The target is a bacterial DUF3024 domain-containing protein. Its site combines a loop near the N-terminus, the helix that follows, and nearby strands and turns. The binder is an antibody Fv with chains VH and VL, each numbered sequentially.

Target sequence: MDKKFDITAQYLNHFVEQLRPQDTEVLKQLNYDFTWQNNIAILYDIRPKWNNREETINSEFAKIRYIKSTREWKLYWMRASGKWELYEPFPTSSNIQQLLQIIKEDAYSCFFG

Starting design: VH: QVQLLESGAELARPGASVKLSCKASGYTLESDLAQWVRQRPGQGLEWIGAILTLVGLSRYSQKFKGKATLTADTSSSTASMQLSSLASEDSAVYYCARTSSDDDYWGQGTSVTVSS VL: DIQMTQSPSSLSASLGGKVTITCKANQDIGISLAWYQHKPGKGPRLLIYYASKLYSGISSRFSGSGSGRDYSFSISNLEPEDAATYYCLQFRGRSPTFGGGTKLEIK

Computed backbone of the complex, before any changes:
């Protein structure tokens, strides 16, 4: 993409690429993407709607917020209630890749459930 | 204050290789991209490549594929570029940049001279 | 690779004046364009990114505009320290490319 100067977006893009299925037929059933704006990253999965497979639904599963004053990231997970909650097992890091690895490992089934 | 410590000037013969380094100190890198640019005598700036240092993912301009190899060592906050099969046209000043979320820091340049 | 045509190649201007430099891309690059200042013996310095956004700590005397293929960069109220070579850089494509540069002399 054309996000050379958006370093966070480059790390996020690499992360979602690692999550995506390699098989093109599986990819039609499960994809991943992100938004990055206002120092907030939202990670979401993309699946076909059960009642119209030409349409998709996005389900947000992780939020990572950059705190400029401390130069740290905060990690949130999506509760079943639809509310974001701070990820208490590892709530902050100065290294975004550390938080992305924690999401990928999903030790407490908070992100991928 | 961020400081970039660059390796020193290089003299090399045609066909040799050199490795340039760029060490960041004085700050925590919450995300980090290292970039390399050169300027040949009397020429403008040329973009060589970049590496996402925290994951080791690199990309190169087409001109420098096979010529440049980028690596990173996160424990020492050092990004490196190896230039192989040196020729006279590789004589230039080479610049390193380290870019984080809100910062863009550049080194002062490392001279490479290739002579027979 | 995307080619950037920068003009003029050199330029002379008076203290307190204003100059404008242009870059043209050979294909659409949206707002994926930056402007750099480069002085002998020093590293390049980012001034403007995303075509018009002023980098932190850079004087508002510097400005940029444009979208698509045509971009302008201006310096107002020229100061002696503005003597430098200025480059545009596109970062839309697979690899970024610089314009040819504009050498600015203050007379």
């Amino acid at each position: 993409m054309d996000k050379k100067f958006d370093i966070t977006a480059q790390y996020l893009n690499h992360f979602v690429e690692q999550l995506r299925p390699q098989d093109t037929e599986v990819l039609k059933q499960l994809n991943y993407d992100f938004t990055w704006q206002n120092n907030i990253a939202i990670l979401y999965d993309i699946r076909p709607k059960w009642n119209n497979r030409e349409e998709t639904i996005n389900s947000e599963f992780a939020k990572i917020r950059y705190i400029k004053s401390t130069r740290e990231w905060k990690l949130y997970w999506m509760r079943a209630s639809g509310k974001w909650e701070l990820y208490e097992p590892f709530p902050t890091s100065s290294n975004i890749q550390q938080l992305l690895q924690i999401i990928k490992e999903d030790a407490y089934s908070c992100f991928f459930g | 204050q961020v400081q970039l410590l660059e390796s020193g000037a290089e003299l090399a013969r045609p066909g040799a290789s050199v490795k340039l380094s760029c060490k960041a100190s004085g700050y925590t890198l919450e995300s980090d991209l290292a970039q390399w640019v050169r300027q040949r005598p009397g020429q403008g700036l040329e973009w060589i490549g970049a590496i996402l240092t925290l994951v080791g993912l690199s990309r190169y301009s087409q001109k420098f594929k096979g010529k440049a190899t980028l690596t990173a060592d996160t424990s020492s906050s050092t990004a490196s570029m190896q230039l192989s099969s040196l020729a006279s046209e590789d004589s230039a000043v080479y610049y390193c940049a380290r870019t984080s979320s809100d910062d863009d820091y550049w080194g002062q340049g490392t001279s490479v001279t290739v002579s027979s | 690779d995307i080619q950037m045509t920068q003009s003029p190649s050199s330029l002379s201007a008076s203290l307190g004046g204003k100059v404008t430099i242009t870059c043209k891309a050979n294909q659409d690059i949206g707002i994926s364009l930056a402007w750099y200042q480069h002085k002998p013996g020093k590293g390049p310095r980012l001034l403007i990114y995303y075509a018009s956004k002023l980098y932190s700590g850079i004087s508002s005397r510097f400005s940029g505009s444009g979208s698509g293929r045509d971009y302008s960069f201006s310096i107002s109220n020229l100061e002696p320290e503005d003597a430098a070579t200025y480059y545009c850089l596109q970062f839309r494509g697979r690899s970024p490319t610089f314009g040819g540069g504009t050498k600015l002399e203050i007379k």

All structures and changes in binding described here come from computer prediction, with none measured in a laboratory.

At the start, VH CDR-H2 lies against the target's helix residues Gln10, Tyr11 and His14, while VH Leu33 and Thr99 touch Ile7. VH Glu30 and Asp103 form salt bridges with target Arg71. VL Phe91 rests on target Phe5, and VL Arg92 pairs with Asp2. Each variant is built from and compared with the incumbent, the best design so far.

## Variant 1: VH Ser100

What does VH S100D do in CDR-H3?

Result: The variant ranks far worse. Ser100 only grazes target Ile7, and with aspartate there is no reliable pose to interpret. The starting design stays.

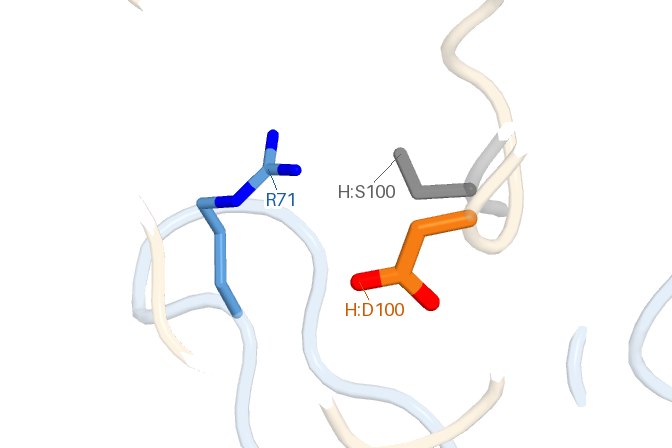
VH S100D overlaid on the earlier pose near target Arg71, with the old side chain gray, the new one orange and target residues blue. These views use one predicted model apiece and draw its polar contacts as dashes; the description keeps to bonds found in a majority of the models.

## Variant 2: VH Leu52 and Thr53

How does CDR-H2 respond to VH L52W/T53V?

Result: The modelled interaction gets much weaker. In the incumbent, Leu52 sits against target Gln10 and Tyr11, and the Thr53 backbone hydrogen-bonds to Tyr11. The variant finds no dependable pose, and the paired swaps cannot be judged separately.

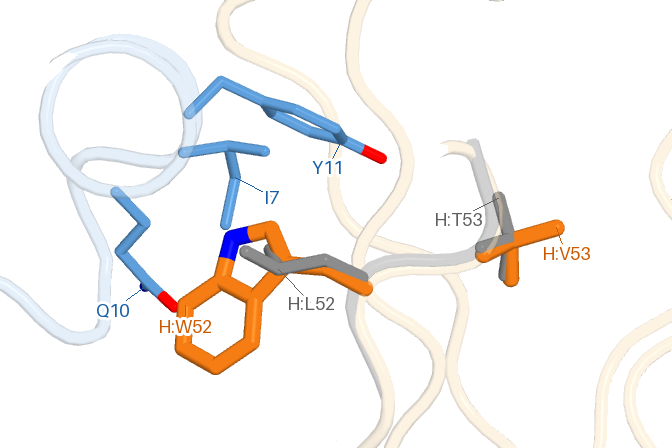
VH L52W/T53V overlaid on the earlier pose, with target Ile7, Gln10 and Tyr11.

## Variant 3: VH Ser101

What follows from VH S101V in CDR-H3?

Result: It ranks better and becomes the incumbent. Serine only brushes target Thr8, Tyr66 and Trp73, whereas valine packs against both aromatic rings. A small nonpolar side chain probably suits this surface better than a hydroxyl. VH Tyr27 also gains contact with target Arg71, while VH Glu30 stops packing against Trp73.

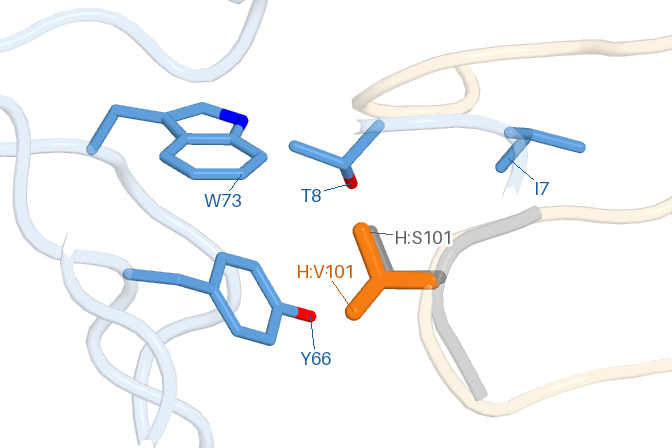
VH S101V with target Ile7, Thr8, Tyr66 and Trp73.

## Variant 4: VH Ser100 beside Val101

How does VH S100D fare with valine next door?

Result: Binding is less likely, by the model. Ser100 now hydrogen-bonds to target Arg71, and aspartate turns this into a salt bridge, while VH Tyr27 loses its contact with that arginine. VH already carries acids nearby, so another may add more repulsion than attraction.

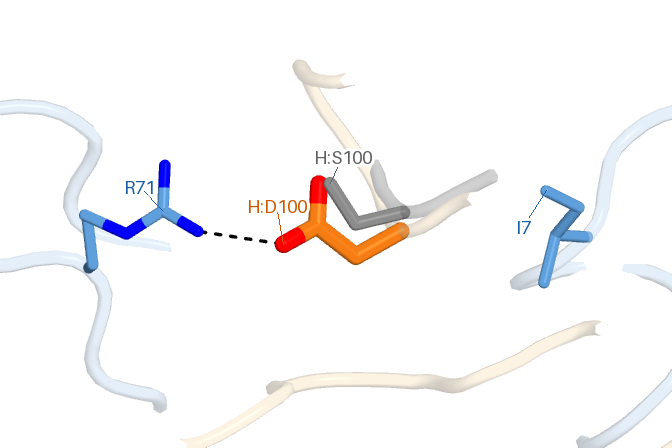
VH S100D with target Ile7 and Arg71.

## Variant 5: VH Thr99 and VL Arg92

What happens when VH T99E is combined with VL R92G?

Result: The modelled interaction gets stronger, and both swaps are carried forward. Where Thr99 packs against target Ile7, Glu99 hydrogen-bonds to its backbone. Gly92 gives up the arginine's salt bridge with target Asp2 and only skims residues 2 to 4.

The pose shifts, bringing VH Trp47 and Ala50 onto target Phe5 and taking VH Glu30 off Tyr66. Better burial of Phe5 may contribute, but neither swap can be credited alone.

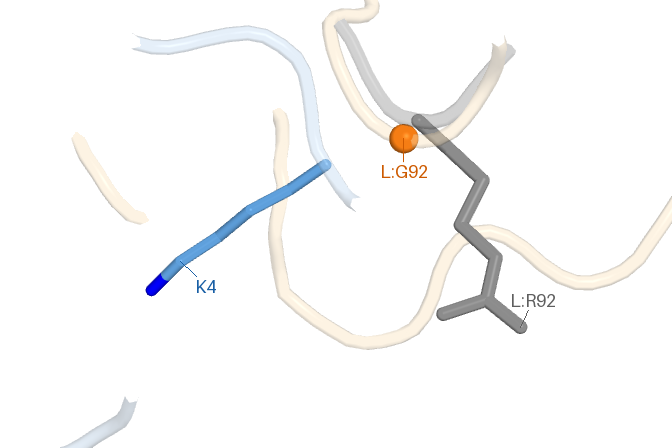
VL R92G near target Lys4, with the old binder overlaid on the new pose.

## Variant 6: VH Ser100 beside Glu99

What does VH S100D do in the shifted pose?

Result: It ranks far worse. Ser100 is again only in light contact with target Ile7. Aspartate forms a salt bridge with Arg71, but VH Glu99 loses its bond to the Ile7 backbone. Aspartate has now lowered the ranking in three backgrounds, suggesting that this acidic loop tolerates extra negative charge here poorly.

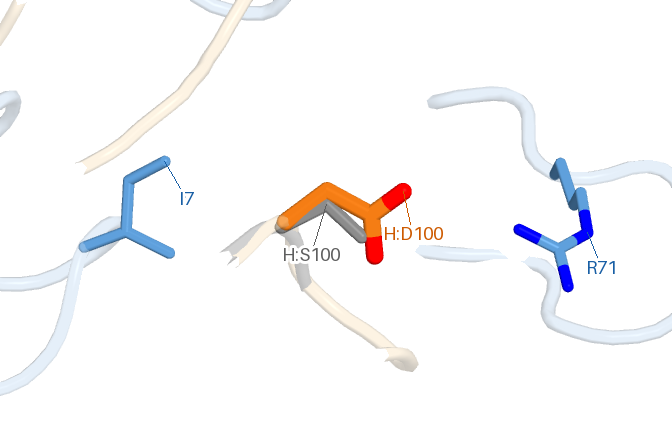
VH S100D alongside target Ile7 and Arg71.

## Variant 7: VH Leu57 and Asp102

What is the effect of VH L57T/D102Y?

Result: The model makes this variant less likely to bind. Thr57 replaces leucine's packing on target His14 with a hydrogen bond. Asp102 hydrogen-bonds to target Tyr66; tyrosine instead bonds to Asn39 and lies against Asn39, Tyr66 and Lys68.

VH Glu30 gains contacts with Tyr66 and Arg71, but the bonds from VH Glu99 to Ile7 and VL Tyr50 to Lys4 disappear. The gains apparently fail to offset losses near the target's N-terminus.

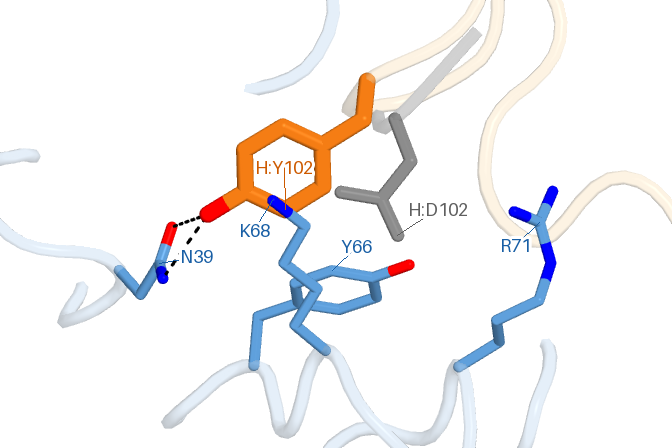
VH D102Y with target Asn39, Tyr66, Lys68 and Arg71.

## Variant 8: VL Arg94

How does VL R94Y play out in CDR-L3?

Result: The variant ranks worse. Arg94 has only glancing contact with target Asp2 and Phe5, and tyrosine has none that persists. The pose moves: VH backbone groups bond to target Tyr11, but VH Trp47 and Ala50 leave Phe5 and the Glu99 bond breaks. The local contacts do not explain the movement.

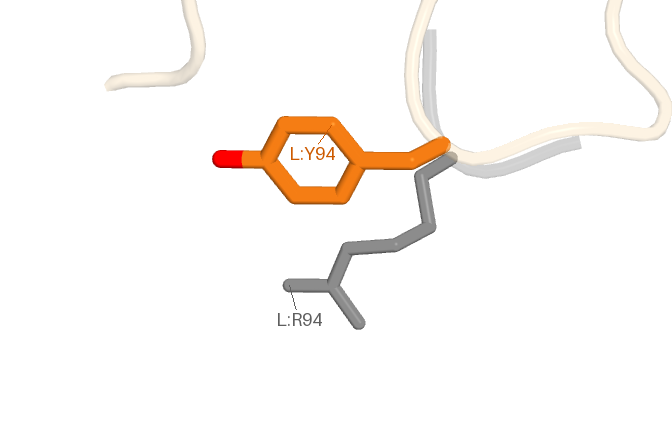
VL R94Y with the old binder overlaid on the new pose and no target residue close enough to draw.

## Variant 9: VH Glu30 and Glu99

What comes of replacing two acids through VH E30S/E99Y?

Result: Predicted binding weakens. Glu30 hardly reaches target Ser94 and Asn95, while Ser30 makes a backbone-to-backbone hydrogen bond with Ile96. Tyr99 packs against target Ile7 in place of glutamate's hydrogen bond. The pose shifts and VH Trp47 and Ala50 come off Phe5. This fits a useful role for Glu99 without isolating it.

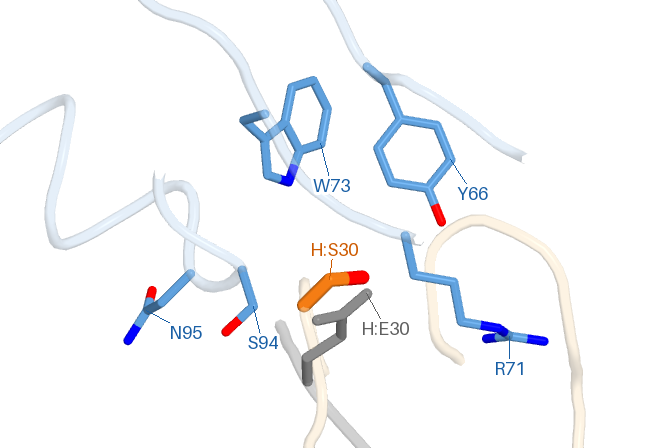
VH E30S with target Tyr66, Arg71, Trp73, Ser94 and Asn95.

## Variant 10: VL Pro96

Does VL P96F change the outlook?

Result: It ranks below the incumbent. Pro96 lies against target Phe5, but phenylalanine keeps no stable target contact. In the altered pose, VH Trp47 and Ala50 also lose Phe5, and the Glu99 bond goes. Compact proline probably leaves room for Phe5 that a larger ring would crowd.

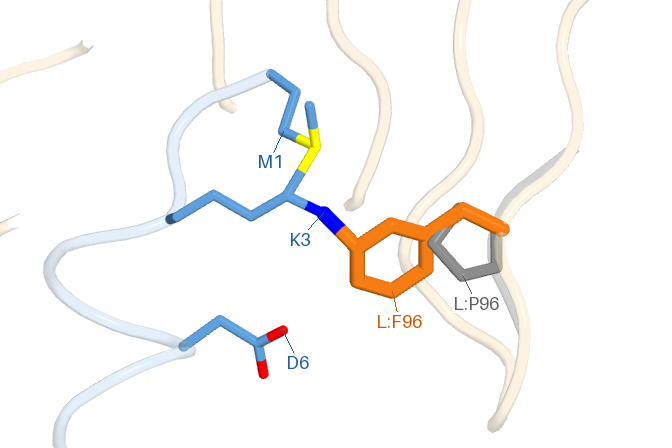
VL P96F with the old binder overlaid on the new pose, near target Met1, Lys3 and Asp6.

## Variant 11: VL Phe91

What does glutamine bring in VL F91Q?

Result: The modelled interaction gets weaker. Phe91 both packs against target Phe5 and bonds to it backbone to backbone. Glutamine keeps only the hydrogen bond, and VH Glu99 lets go of Ile7. A polar amide seems a poor substitute for an aromatic ring beside Phe5.

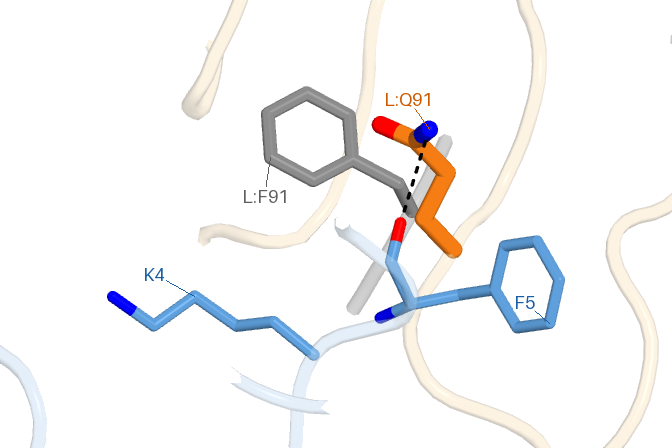
VL F91Q with target Lys4 and Phe5.

## Variant 12: VH Asp102

How does the charge reversal VH D102R fare?

Result: This variant is less likely to bind, by the model. Arginine still touches target Tyr66 but trades aspartate's hydrogen bond there for one to the Lys68 backbone, and brings positive charge close to Arg71. The pose shifts, costing VH contacts with Phe5 and Ile7. Taken with the tyrosine variant, this suggests that a short acid suits this basic patch.

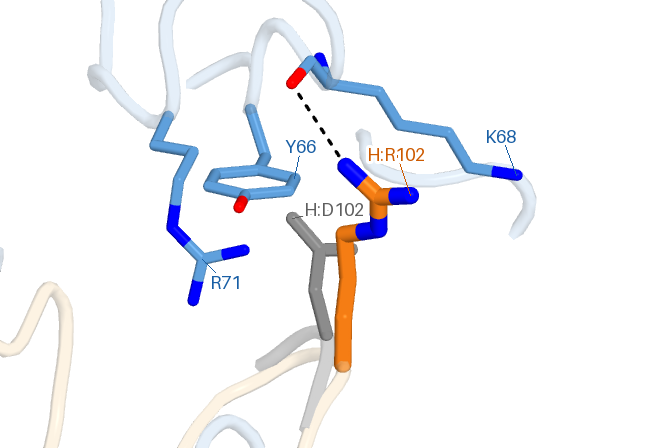
VH D102R with target Tyr66, Lys68 and Arg71.

## Variant 13: VH Tyr27 and Leu54

What do the conservative swaps VH Y27F/L54I do?

Result: Together they rank far worse. Neither residue at position 27 holds a lasting target contact. Leu54 grazes target Tyr11 and Asn95, and isoleucine does the same while also brushing Gln97. The VH Glu99 bond is lost, but these small local changes do not account for so large a drop.

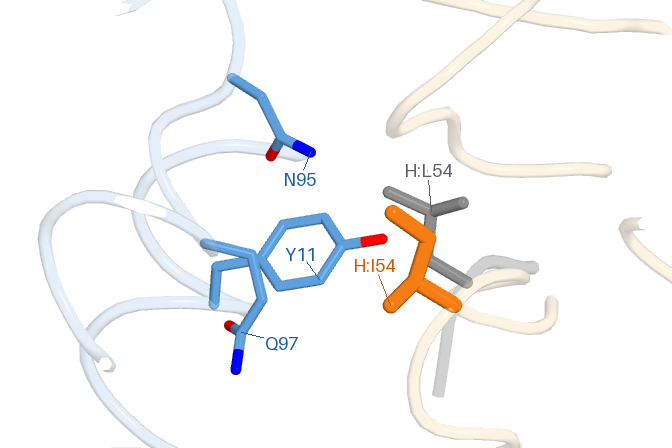
VH L54I with target Tyr11, Asn95 and Gln97.

## Variant 14: VH Ser31

What does VH S31N change in CDR-H1?

Result: Binding becomes more likely, by the model, and this variant is the new incumbent. Ser31 packs against target Tyr11. Asparagine keeps that contact and adds hydrogen bonds to Tyr11 and Asn95. Its longer amide, able to both donate and accept, appears to bridge them without disturbing the other contacts.

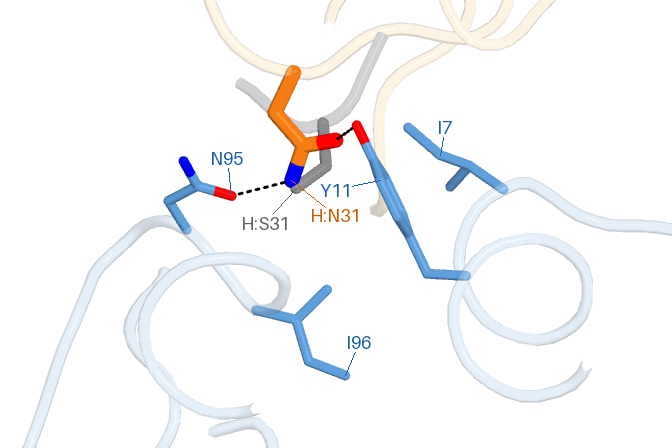
VH S31N with target Ile7, Tyr11, Asn95 and Ile96.

## Variant 15: VH Leu54

What happens when VH L54G removes a side chain?

Result: Predicted binding falls sharply. Leu54 packs against target Gln97 in this incumbent. Glycine offers a backbone hydrogen bond to Tyr11 instead, and the VH Glu99 bond disappears. Since the isoleucine variant also ranks poorly, leucine's particular shape may matter, though that variant carries a second swap.

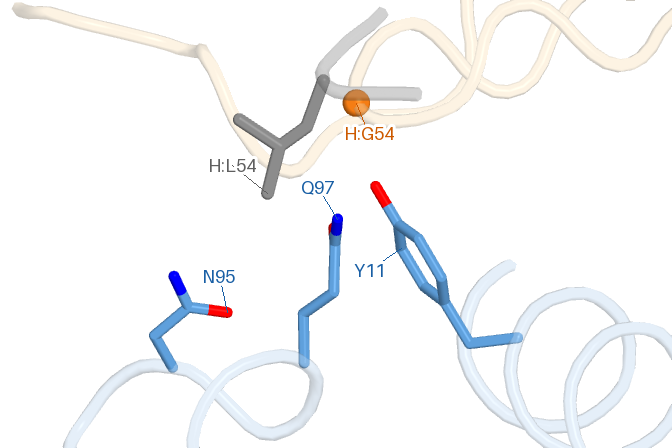
VH L54G with target Tyr11, Asn95 and Gln97.

## Variant 16: VH Leu52

How does VH L52W behave on its own?

Result: It ranks far worse. Leucine's packing against target Gln10 and Tyr11 gives way to no trustworthy pose at all. As in variant 2, tryptophan may simply be too bulky against the helix.

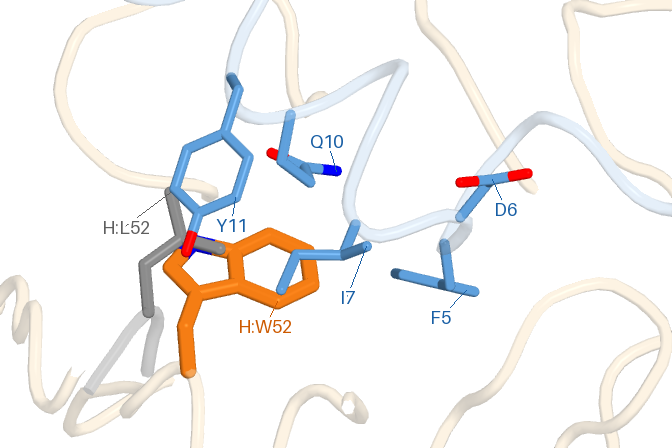
VH L52W with target Phe5, Asp6, Ile7, Gln10 and Tyr11.

## What this target wants

The best design overall is variant 14, carrying VH S31N/T99E/S101V and VL R92G. It ranks far better than the start, and its predicted interface is of moderate confidence.

Final design: VH: QVQLLESGAELARPGASVKLSCKASGYTLENDLAQWVRQRPGQGLEWIGAILTLVGLSRYSQKFKGKATLTADTSSSTASMQLSSLASEDSAVYYCARESVDDDYWGQGTSVTVSS VL: DIQMTQSPSSLSASLGGKVTITCKANQDIGISLAWYQHKPGKGPRLLIYYASKLYSGISSRFSGSGSGRDYSFSISNLEPEDAATYYCLQFGGRSPTFGGGTKLEIK

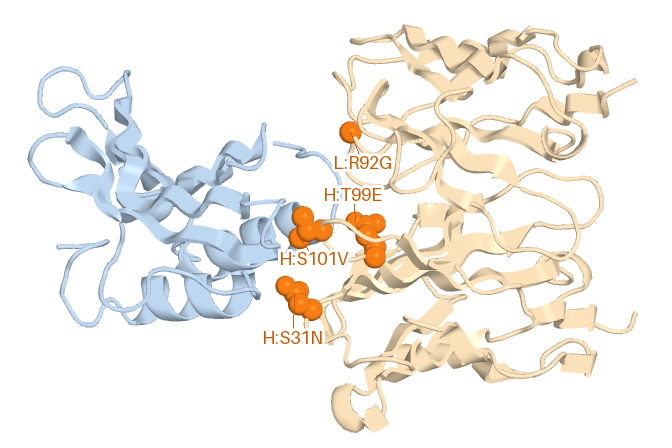
The whole final complex, with the target pale blue, the binder pale orange and side chains that differ from the start as orange spheres.

The predictions favor enclosing target Phe5, here with VH Leu33, Trp47, Ala50 and Arg59 and VL Phe91 and Pro96. They favor an aromatic at VL 91 and compact proline at VL 96. The bond from VH Glu99 to the target's Ile7 backbone vanishes in many lower-ranked variants, although it may mark the preferred pose as much as cause it.

Against target Gln10, Tyr11 and Gln97, the model prefers leucines at VH 52 and 54, with an amide at VH 31 linking Tyr11 to Asn95. Around target Tyr66, Lys68 and Arg71, it favors a small hydrophobe at VH 101 and a short acid at VH 102, alongside the salt bridge from VH Asp103.

The predictions argue against aspartate at VH 100, tryptophan at VH 52, glycine at VH 54, arginine at VH 102, and the aromatic swaps at VL 94 and 96. New salt bridges or hydrogen bonds elsewhere do not make up for a looser modelled hold on target Phe5 and Ile7.